# Fitting a minibinder to adenylate kinase

The target is adenylate kinase from Candidatus Blackburnbacteria: MIIFLMGTVGSGKSTQAGLLSQKLGAHHLNMGGLLREVADGNNEDAQTVKNLIEKGEFVSDELVTKLVKEYLEGKDKVVMEGFPRTLAQASESGIIPDQVVYINLPDDVSKKRLTARGRIDDTEETIAKRLAIYHKQTEPILEYYRSEGKLIEIDGNRTIPEVAQDIARQVALNV

The starting design is a 66-residue minibinder: QLPDYEEDEYLQAYKIAELRRYMVREGWSREQYRQVLLGNPSYGLTPEALERLLREYSEAQAAAAQ

Co-folded model of the target and the binder:
């Protein structure tokens, strides 16, 4: 069983992925965490990932797909976030989810949450640019999974328990 | 290029307290709480902060059992 958990910036998607994983007895895959763990290893992939991260370069779709497939081997339940991030990863990788959960957060709510945390680099203008880029890249992925009948859309403008309970209910109905 | 690998969500103090209250009320173990907190390494929890949060969880569990 593979569940992709996606969400707008500031939606709490990692917290919700963690809660869902614990509820299902599933492994929680965070792509950033996986890449950092690989970079800390000693094989060829470790050196490649470490070098790319240090140069500020993206890891290729091919290498990301390889690392995800290796992670999934021997695991019966996984909730994962941070993959896919491109339509090619979604439609061409051969990594097929049973369900995709999308935590939707209105852009004005996302801006308020990110601005309120008070980081210097979180200006209203910078946040607006990140949201625009996120939507441009994410919308084709959502439409792909929607056309496959796999997309569960969740209202993220609620409390942690309310969102968690809705995710769990929707996932159980579509199992 | 987009930083798709980085979780951008700030783990604020009120979200931690809300998460703790929820997980304690629902009977989740301290280890389950630990795994949720560590589910995103971008939350930036120091070992000391994590140990403090886990101690607070144990205290909340003990209080709920009274």
């Amino acid at each position: 069983m593979i569940i992709f958990l996606m969400g707008t910036v500031g939606s709490g998607k990692s917290t919700q992925a963690g809660l869902l994983s614990q509820k299902l007895g599933a492994h929680h895959l965070n792509m950033g965490g996986l890449l950092r763990e690989v970079a800390d290893g000693n094989n060829e992939d470790a050196q490649t990932v470490k070098n790319l991260i240090e140069k500020g370069e993206f890891v290729s779709d091919e290498l990301v797909t390889k690392l995800v497939k290796e992670y999934l081997e021997g695991k019966d339940k996984v909730v994962m976030e941070g993959f896919p991030r491109t339509l090619a990863q979604a439609s061409e990788s051969g990594i097929i989810p049973d369900q995709v959960v999308y935590i939707n957060l209105p852009d004005d709510v996302s801006k308020k949450r990110l601005t309120a945390r008070g980081r210097i680099d979180d200006t209203e203008e910078t946040i607006a640019k990140r949201l625009a880029i996120y939507h441009k890249q994410t919308e084709p992925i959502l439409e792909y999974y929607r056309s496959e009948g796999k997309l569960i859309e969740i209202d993220g403008n609620r409390t942690i328990p309310e969102v968690a309970q809705d995710i769990a209910r929707q996932v159980a109905l579509n199992v | 290029q987009l930083p798709d690998y980085e979780e951008d969500e700030y783990l604020q103090a009120y979200k931690i307290a809300e998460l703790r209250r929820y997980m304690v009320r629902e009977g989740w173990s301290r280890e389950q709480y630990r795994q949720v907190l560590l589910g995103n390494p971008s939350y930036g929890l120091t070992p000391e902060a994590l140990e403090r949060l886990l101690r607070e969880y144990s205290e909340a569990q003990a209080a709920a059992a009274q």

The target's site includes a polar stretch from Gly12 to Thr15, a hydrophobic patch formed by Leu19, Ile160, Pro161 and Ala164, and a basic region around Arg113, Arg117 and Arg119. All structures and binding outcomes here come from computer prediction, and none has been tested experimentally. Each round mutates the baseline, the best design so far.

## Round 1

The binder takes two mutations, aspartate 8 to asparagine and tyrosine 22 to phenylalanine. Asp8, in a loop, forms a salt bridge with the target's Arg130, while Tyr22, in the first helix, rests on target Leu19, Pro161 and Ala164.

Predicted binding is weaker, and the baseline stands. The variant has no reliable placement. Losing the charge may be responsible, but the two mutations cannot be separated.

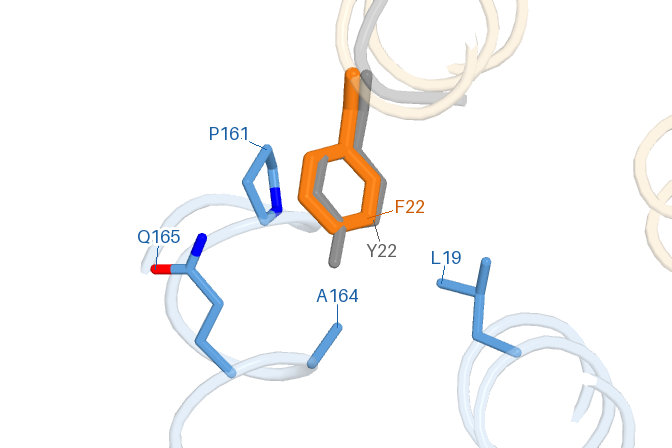
Tyrosine 22 to phenylalanine beside target Leu19, Pro161 and Ala164, with the old side chain gray, the new one orange and the target blue. Each close-up shows one of several predicted models, with close polar atoms joined by dashes; the text goes by what most predictions agree on, which may be fewer bonds.

## Round 2

The mutation is lysine 15 to glutamine, in the first helix. The lysine lies against the target's Ile160, close to the like charge of Arg113.

This is predicted to boost binding and becomes the baseline. Gln15 only grazes those residues, and binder Glu9 gains a salt bridge with target Lys13. Relief of charge repulsion is a plausible reason.

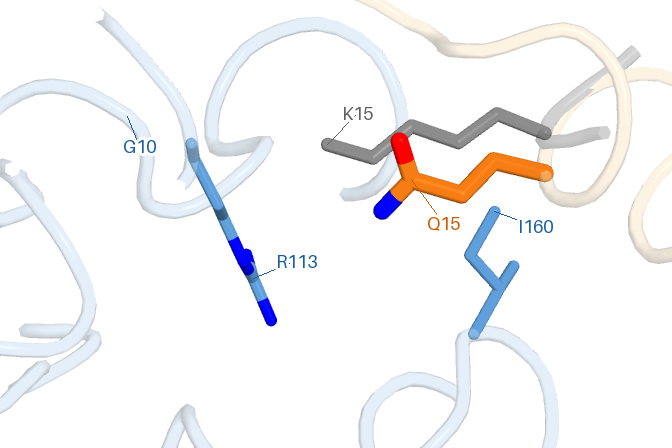
Lysine 15 to glutamine near target Arg113 and Ile160.

## Round 3

Methionine 23, which leans on the target's Leu19 from the first helix, changes to leucine.

The variant ranks lower and is dropped. Leu23 keeps the contact, but binder Glu18 and Tyr22 lose packing against target Ile160 and Leu19 respectively, and the Glu9 salt bridge disappears. A branched side chain may seat the helix less well than flexible methionine.

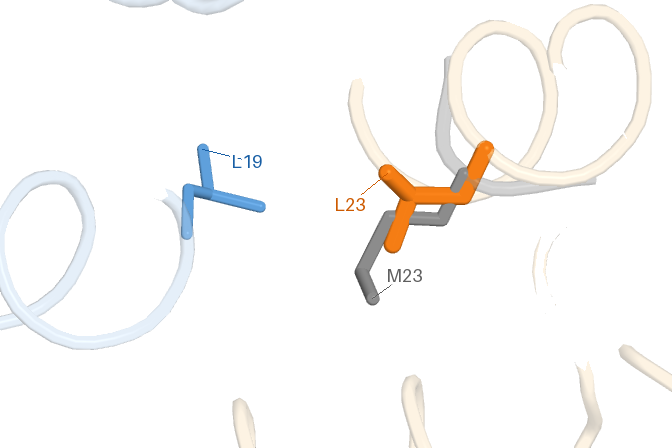
Methionine 23 to leucine beside target Leu19.

## Round 4

Next comes glutamate 18 to phenylalanine, in the same helix. Glu18 nestles against the target's Thr159, Ile160 and Pro161 and hydrogen-bonds to the Ile160 backbone.

The result is expected to be a much weaker binder and is discarded. No dependable pose emerges. Phenylalanine cannot accept that hydrogen bond, so it probably leaves a backbone group without a partner.

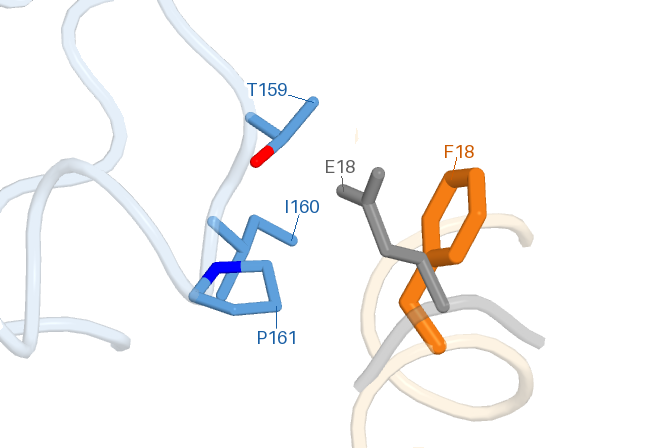
Glutamate 18 to phenylalanine beside target Thr159, Ile160 and Pro161.

## Round 5

This round pairs leucine 2 to valine with methionine 23 to phenylalanine. Leu2, in the opening loop, touches the target's Ile53, and Met23 touches its Leu19.

Predicted binding is far weaker, so neither is kept. The binder's position becomes uncertain. Valine may be too short or phenylalanine too bulky.

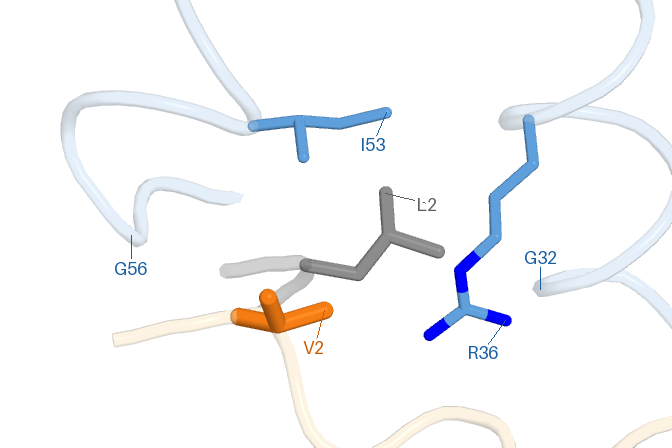
Leucine 2 to valine near target Arg36 and Ile53.

## Round 6

The mutations are leucine 2 to phenylalanine and glycine 39 to aspartate. Leu2 contacts the target's Ile53, while Gly39, in the second helix, just brushes target His28, Asn30 and Glu81.

The pair is predicted to destabilize the complex greatly and is set aside. No trustworthy pose remains. Aspartate might crowd the surface or repel Glu81, though the larger ring at position 2 could equally be the cause.

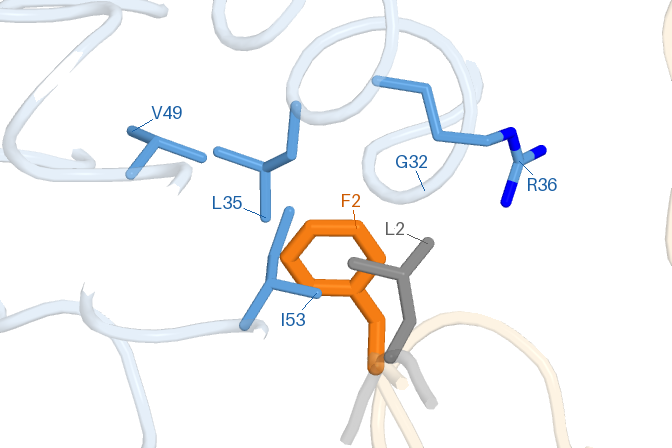
Leucine 2 to phenylalanine near target Leu35, Val49 and Ile53.

## Round 7

Two loop mutations are combined, tyrosine 5 to valine and proline 41 to tryptophan. Tyr5 sits among the target's Met31, Leu35, Phe58 and Arg85 and hydrogen-bonds to the Val59 backbone. Pro41 meets target Gly33 and Arg36.

The design ranks lower, leaving the baseline unchanged. Val5 reaches only target Gly32, and Trp41 finds no lasting partner. The binder shifts, and its Tyr43 trades a hydrogen bond to target Thr15 for Pro41's former contacts. Emptying the tyrosine's pocket probably contributes, though neither mutation is tested alone.

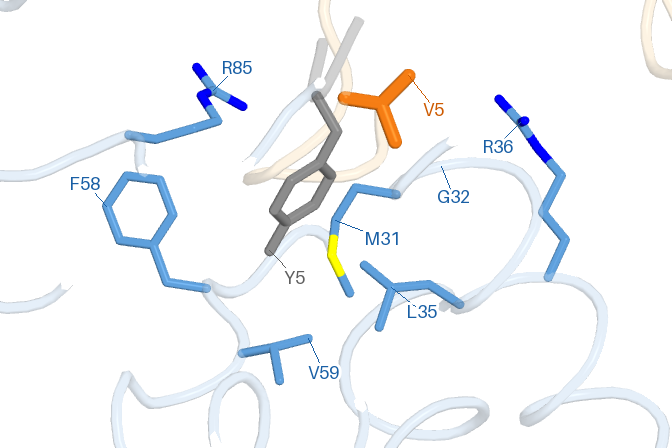
Tyrosine 5 to valine among target Met31, Leu35, Phe58 and Arg85.

## Round 8

Aspartate 8 changes to serine. In the current baseline, the aspartate forms salt bridges with the target's Arg117, Arg119 and Arg130.

This is predicted to diminish binding sharply and is not retained. The variant cannot be placed with confidence. A neutral side chain probably leaves the arginine cluster without the opposite charge it favors.

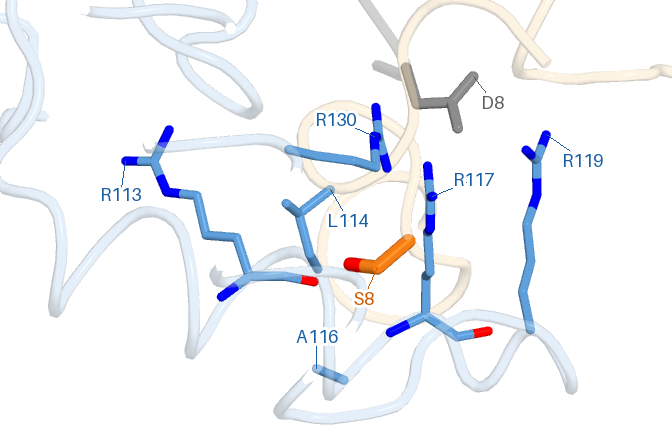
Aspartate 8 to serine, overlaid on the baseline pose near target Arg117, Arg119 and Arg130.

## Round 9

The mutation is tryptophan 28 to tyrosine, in the loop between the helices. Trp28 covers the target's Leu19, Gln22 and Lys23.

The variant is expected to be a much stronger binder and takes over as the baseline. Tyr28 touches only Gln22, to which binder Gln35 now hydrogen-bonds, while binder Asp8 loses its bridge to target Arg119. The smaller ring may suit this polar edge, but the contacts do not explain so large a gain.

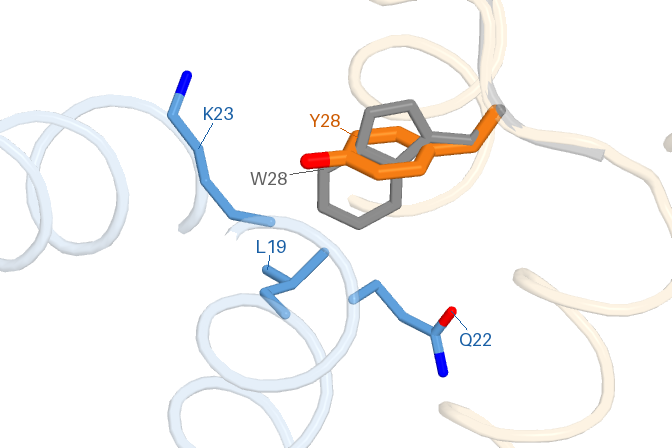
Tryptophan 28 to tyrosine beside target Leu19, Gln22 and Lys23.

## Round 10

Aspartate 8 to glutamate accompanies tyrosine 43 to phenylalanine. Asp8 pairs with the target's Arg130, and Tyr43, in a loop, hydrogen-bonds to target Thr15.

Predicted binding is stronger, and both mutations enter the baseline. Glu8 keeps the negative charge but loses the salt bridge, merely skimming target Arg117 and Arg119. Phe43 rests on target Ser14, and binder Glu9 gains hydrogen bonds to that serine's side chain and backbone. Binder Gln35 loses its bond to target Gln22. Better seating of Glu9 may explain the gain, which cannot be assigned to either mutation.

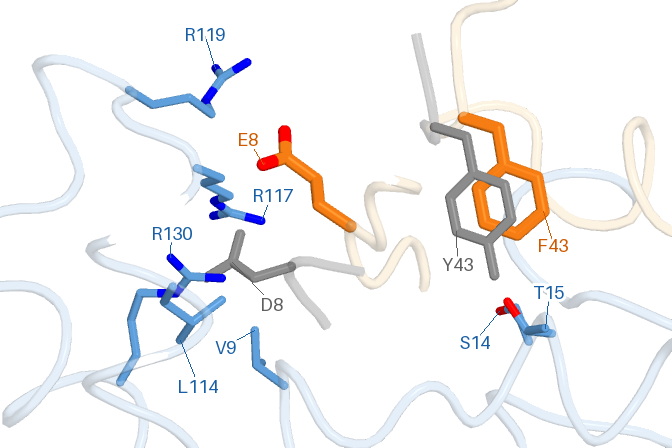
Aspartate 8 to glutamate and tyrosine 43 to phenylalanine, with target Ser14, Thr15, Arg117, Arg119 and Arg130.

## Round 11

Glutamine 15, lying against the target's Ile160, changes back to lysine.

The design ranks far lower, so glutamine stays. Lys15 still meets Ile160, but hydrogen bonds from binder Glu9 to target Ser14 and from binder Tyr10 to target Arg119 are lost. A positive charge may unsettle the binder near this basic region, although no close approach to target Arg113 appears here.

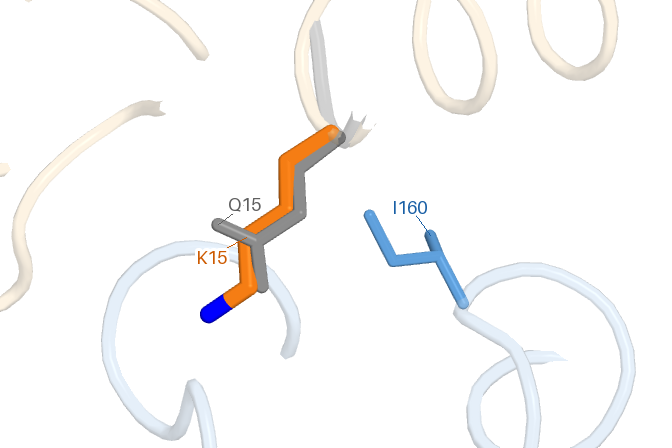
Glutamine 15 to lysine beside target Ile160.

## Round 12

The mutation is leucine 19 to tryptophan, in the first helix, where the binder's leucine presses against the target's own Leu19.

It is predicted to destabilize the complex severely and is abandoned. No credible pose is found, probably because the large indole ring does not fit between the helices.

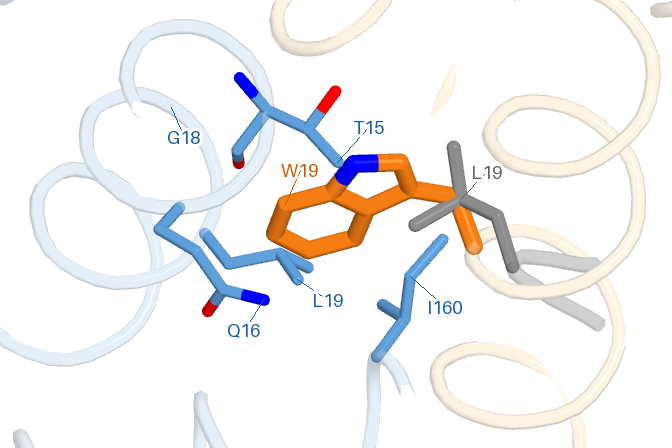
Leucine 19 to tryptophan, overlaid on the baseline pose near target Thr15, Leu19 and Ile160.

## Round 13

Glutamine 15 to lysine is joined by glutamine 35 to methionine. Gln15 contacts the target's Ile160, and Gln35, in the second helix, lightly touches target Gln22.

Predicted binding is weaker, and the baseline holds. Met35 settles against Gln22, but Lys15 sits near the positive target Arg113, and binder Glu9 and Tyr10 again lose hydrogen bonds. Given round 11, lysine is the likelier cause.

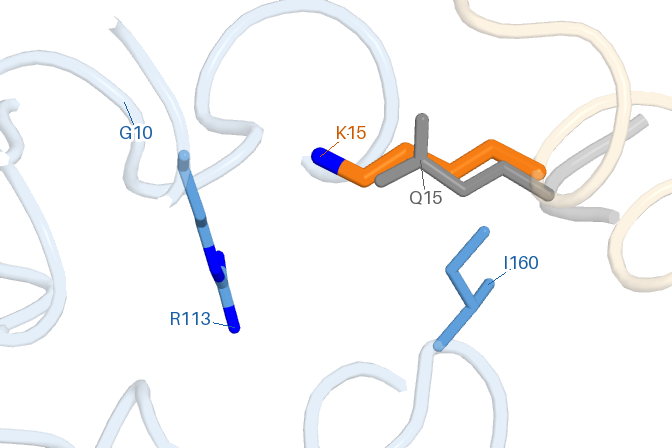
Glutamine 15 to lysine near target Arg113 and Ile160.

## Round 14

Here glutamine 15 to lysine comes with tyrosine 22 to phenylalanine. Gln15 meets the target's Ile160, while Tyr22 spans target Leu19, Pro161, Ala164 and Gln165.

The pair is predicted to diminish binding and is not adopted. Phe22 preserves the tyrosine's contacts, suggesting that the ring matters more than the hydroxyl. Lys15 again approaches target Arg113 and is the more probable liability.

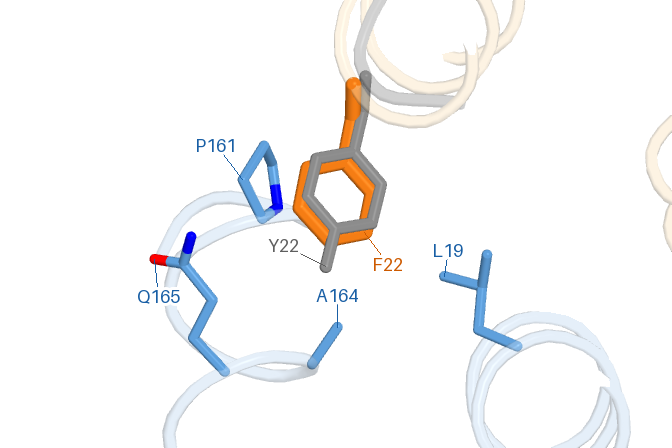
Tyrosine 22 to phenylalanine against target Leu19, Pro161, Ala164 and Gln165.

## Round 15

Glutamine 35, at the fringe of the target's Gln22, changes to methionine on its own.

Predicted binding is essentially unchanged, and the baseline remains. Met35 lies against Gln22, while binder Tyr10 loses packing against target Arg119. This supports lysine as the source of the loss in round 13.

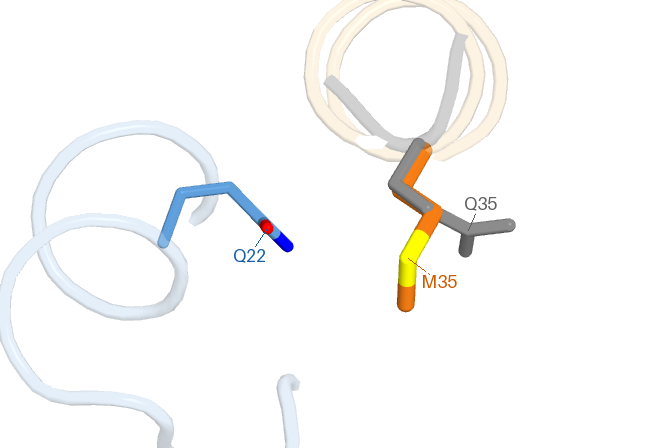
Glutamine 35 to methionine beside target Gln22.

## What the target favors

The best design comes from round 10 and carries Glu8, Gln15, Tyr28 and Phe43. Its interface is predicted with confidence, and it is expected to be a much stronger binder than the starting design.

Its sequence is: QLPDYEEEEYLQAYQIAELRRYMVREGYSREQYRQVLLGNPSFGLTPEALERLLREYSEAQAAAAQ

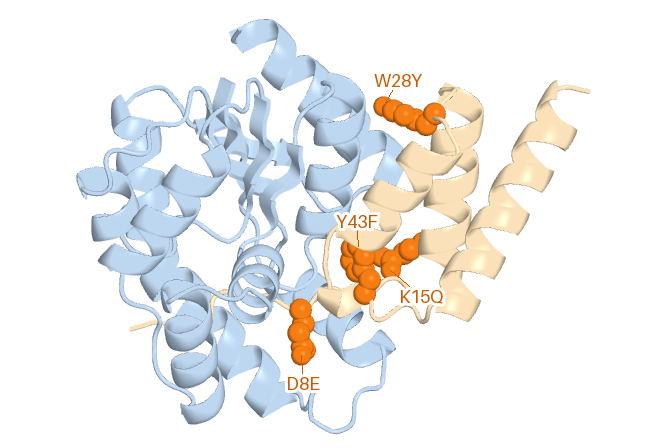
The final complex, with the target pale blue, the binder pale orange and the mutated side chains as orange spheres.

The predictions favor a first helix that presents Leu19, Met23 and an aromatic residue 22 to the target's hydrophobic patch, with binder Glu18 bonding to the target's Ile160 backbone. In the opening loop, binder Tyr5 fills the pocket by target Met31 and Leu35, Glu9 hydrogen-bonds along target Lys13 to Thr15, and Tyr10 engages target Arg117 and Arg119.

Near the target's arginines, the predictions prefer an acid at binder position 8, even without a fixed salt bridge, and neutral glutamine at 15. Tyrosine is preferred to tryptophan at 28, phenylalanine at 43 is favored together with Glu8, and position 35 accepts glutamine or methionine. The binder substitutions to avoid are serine at 8, lysine at 15, phenylalanine at 18, tryptophan at 19 and leucine at 23.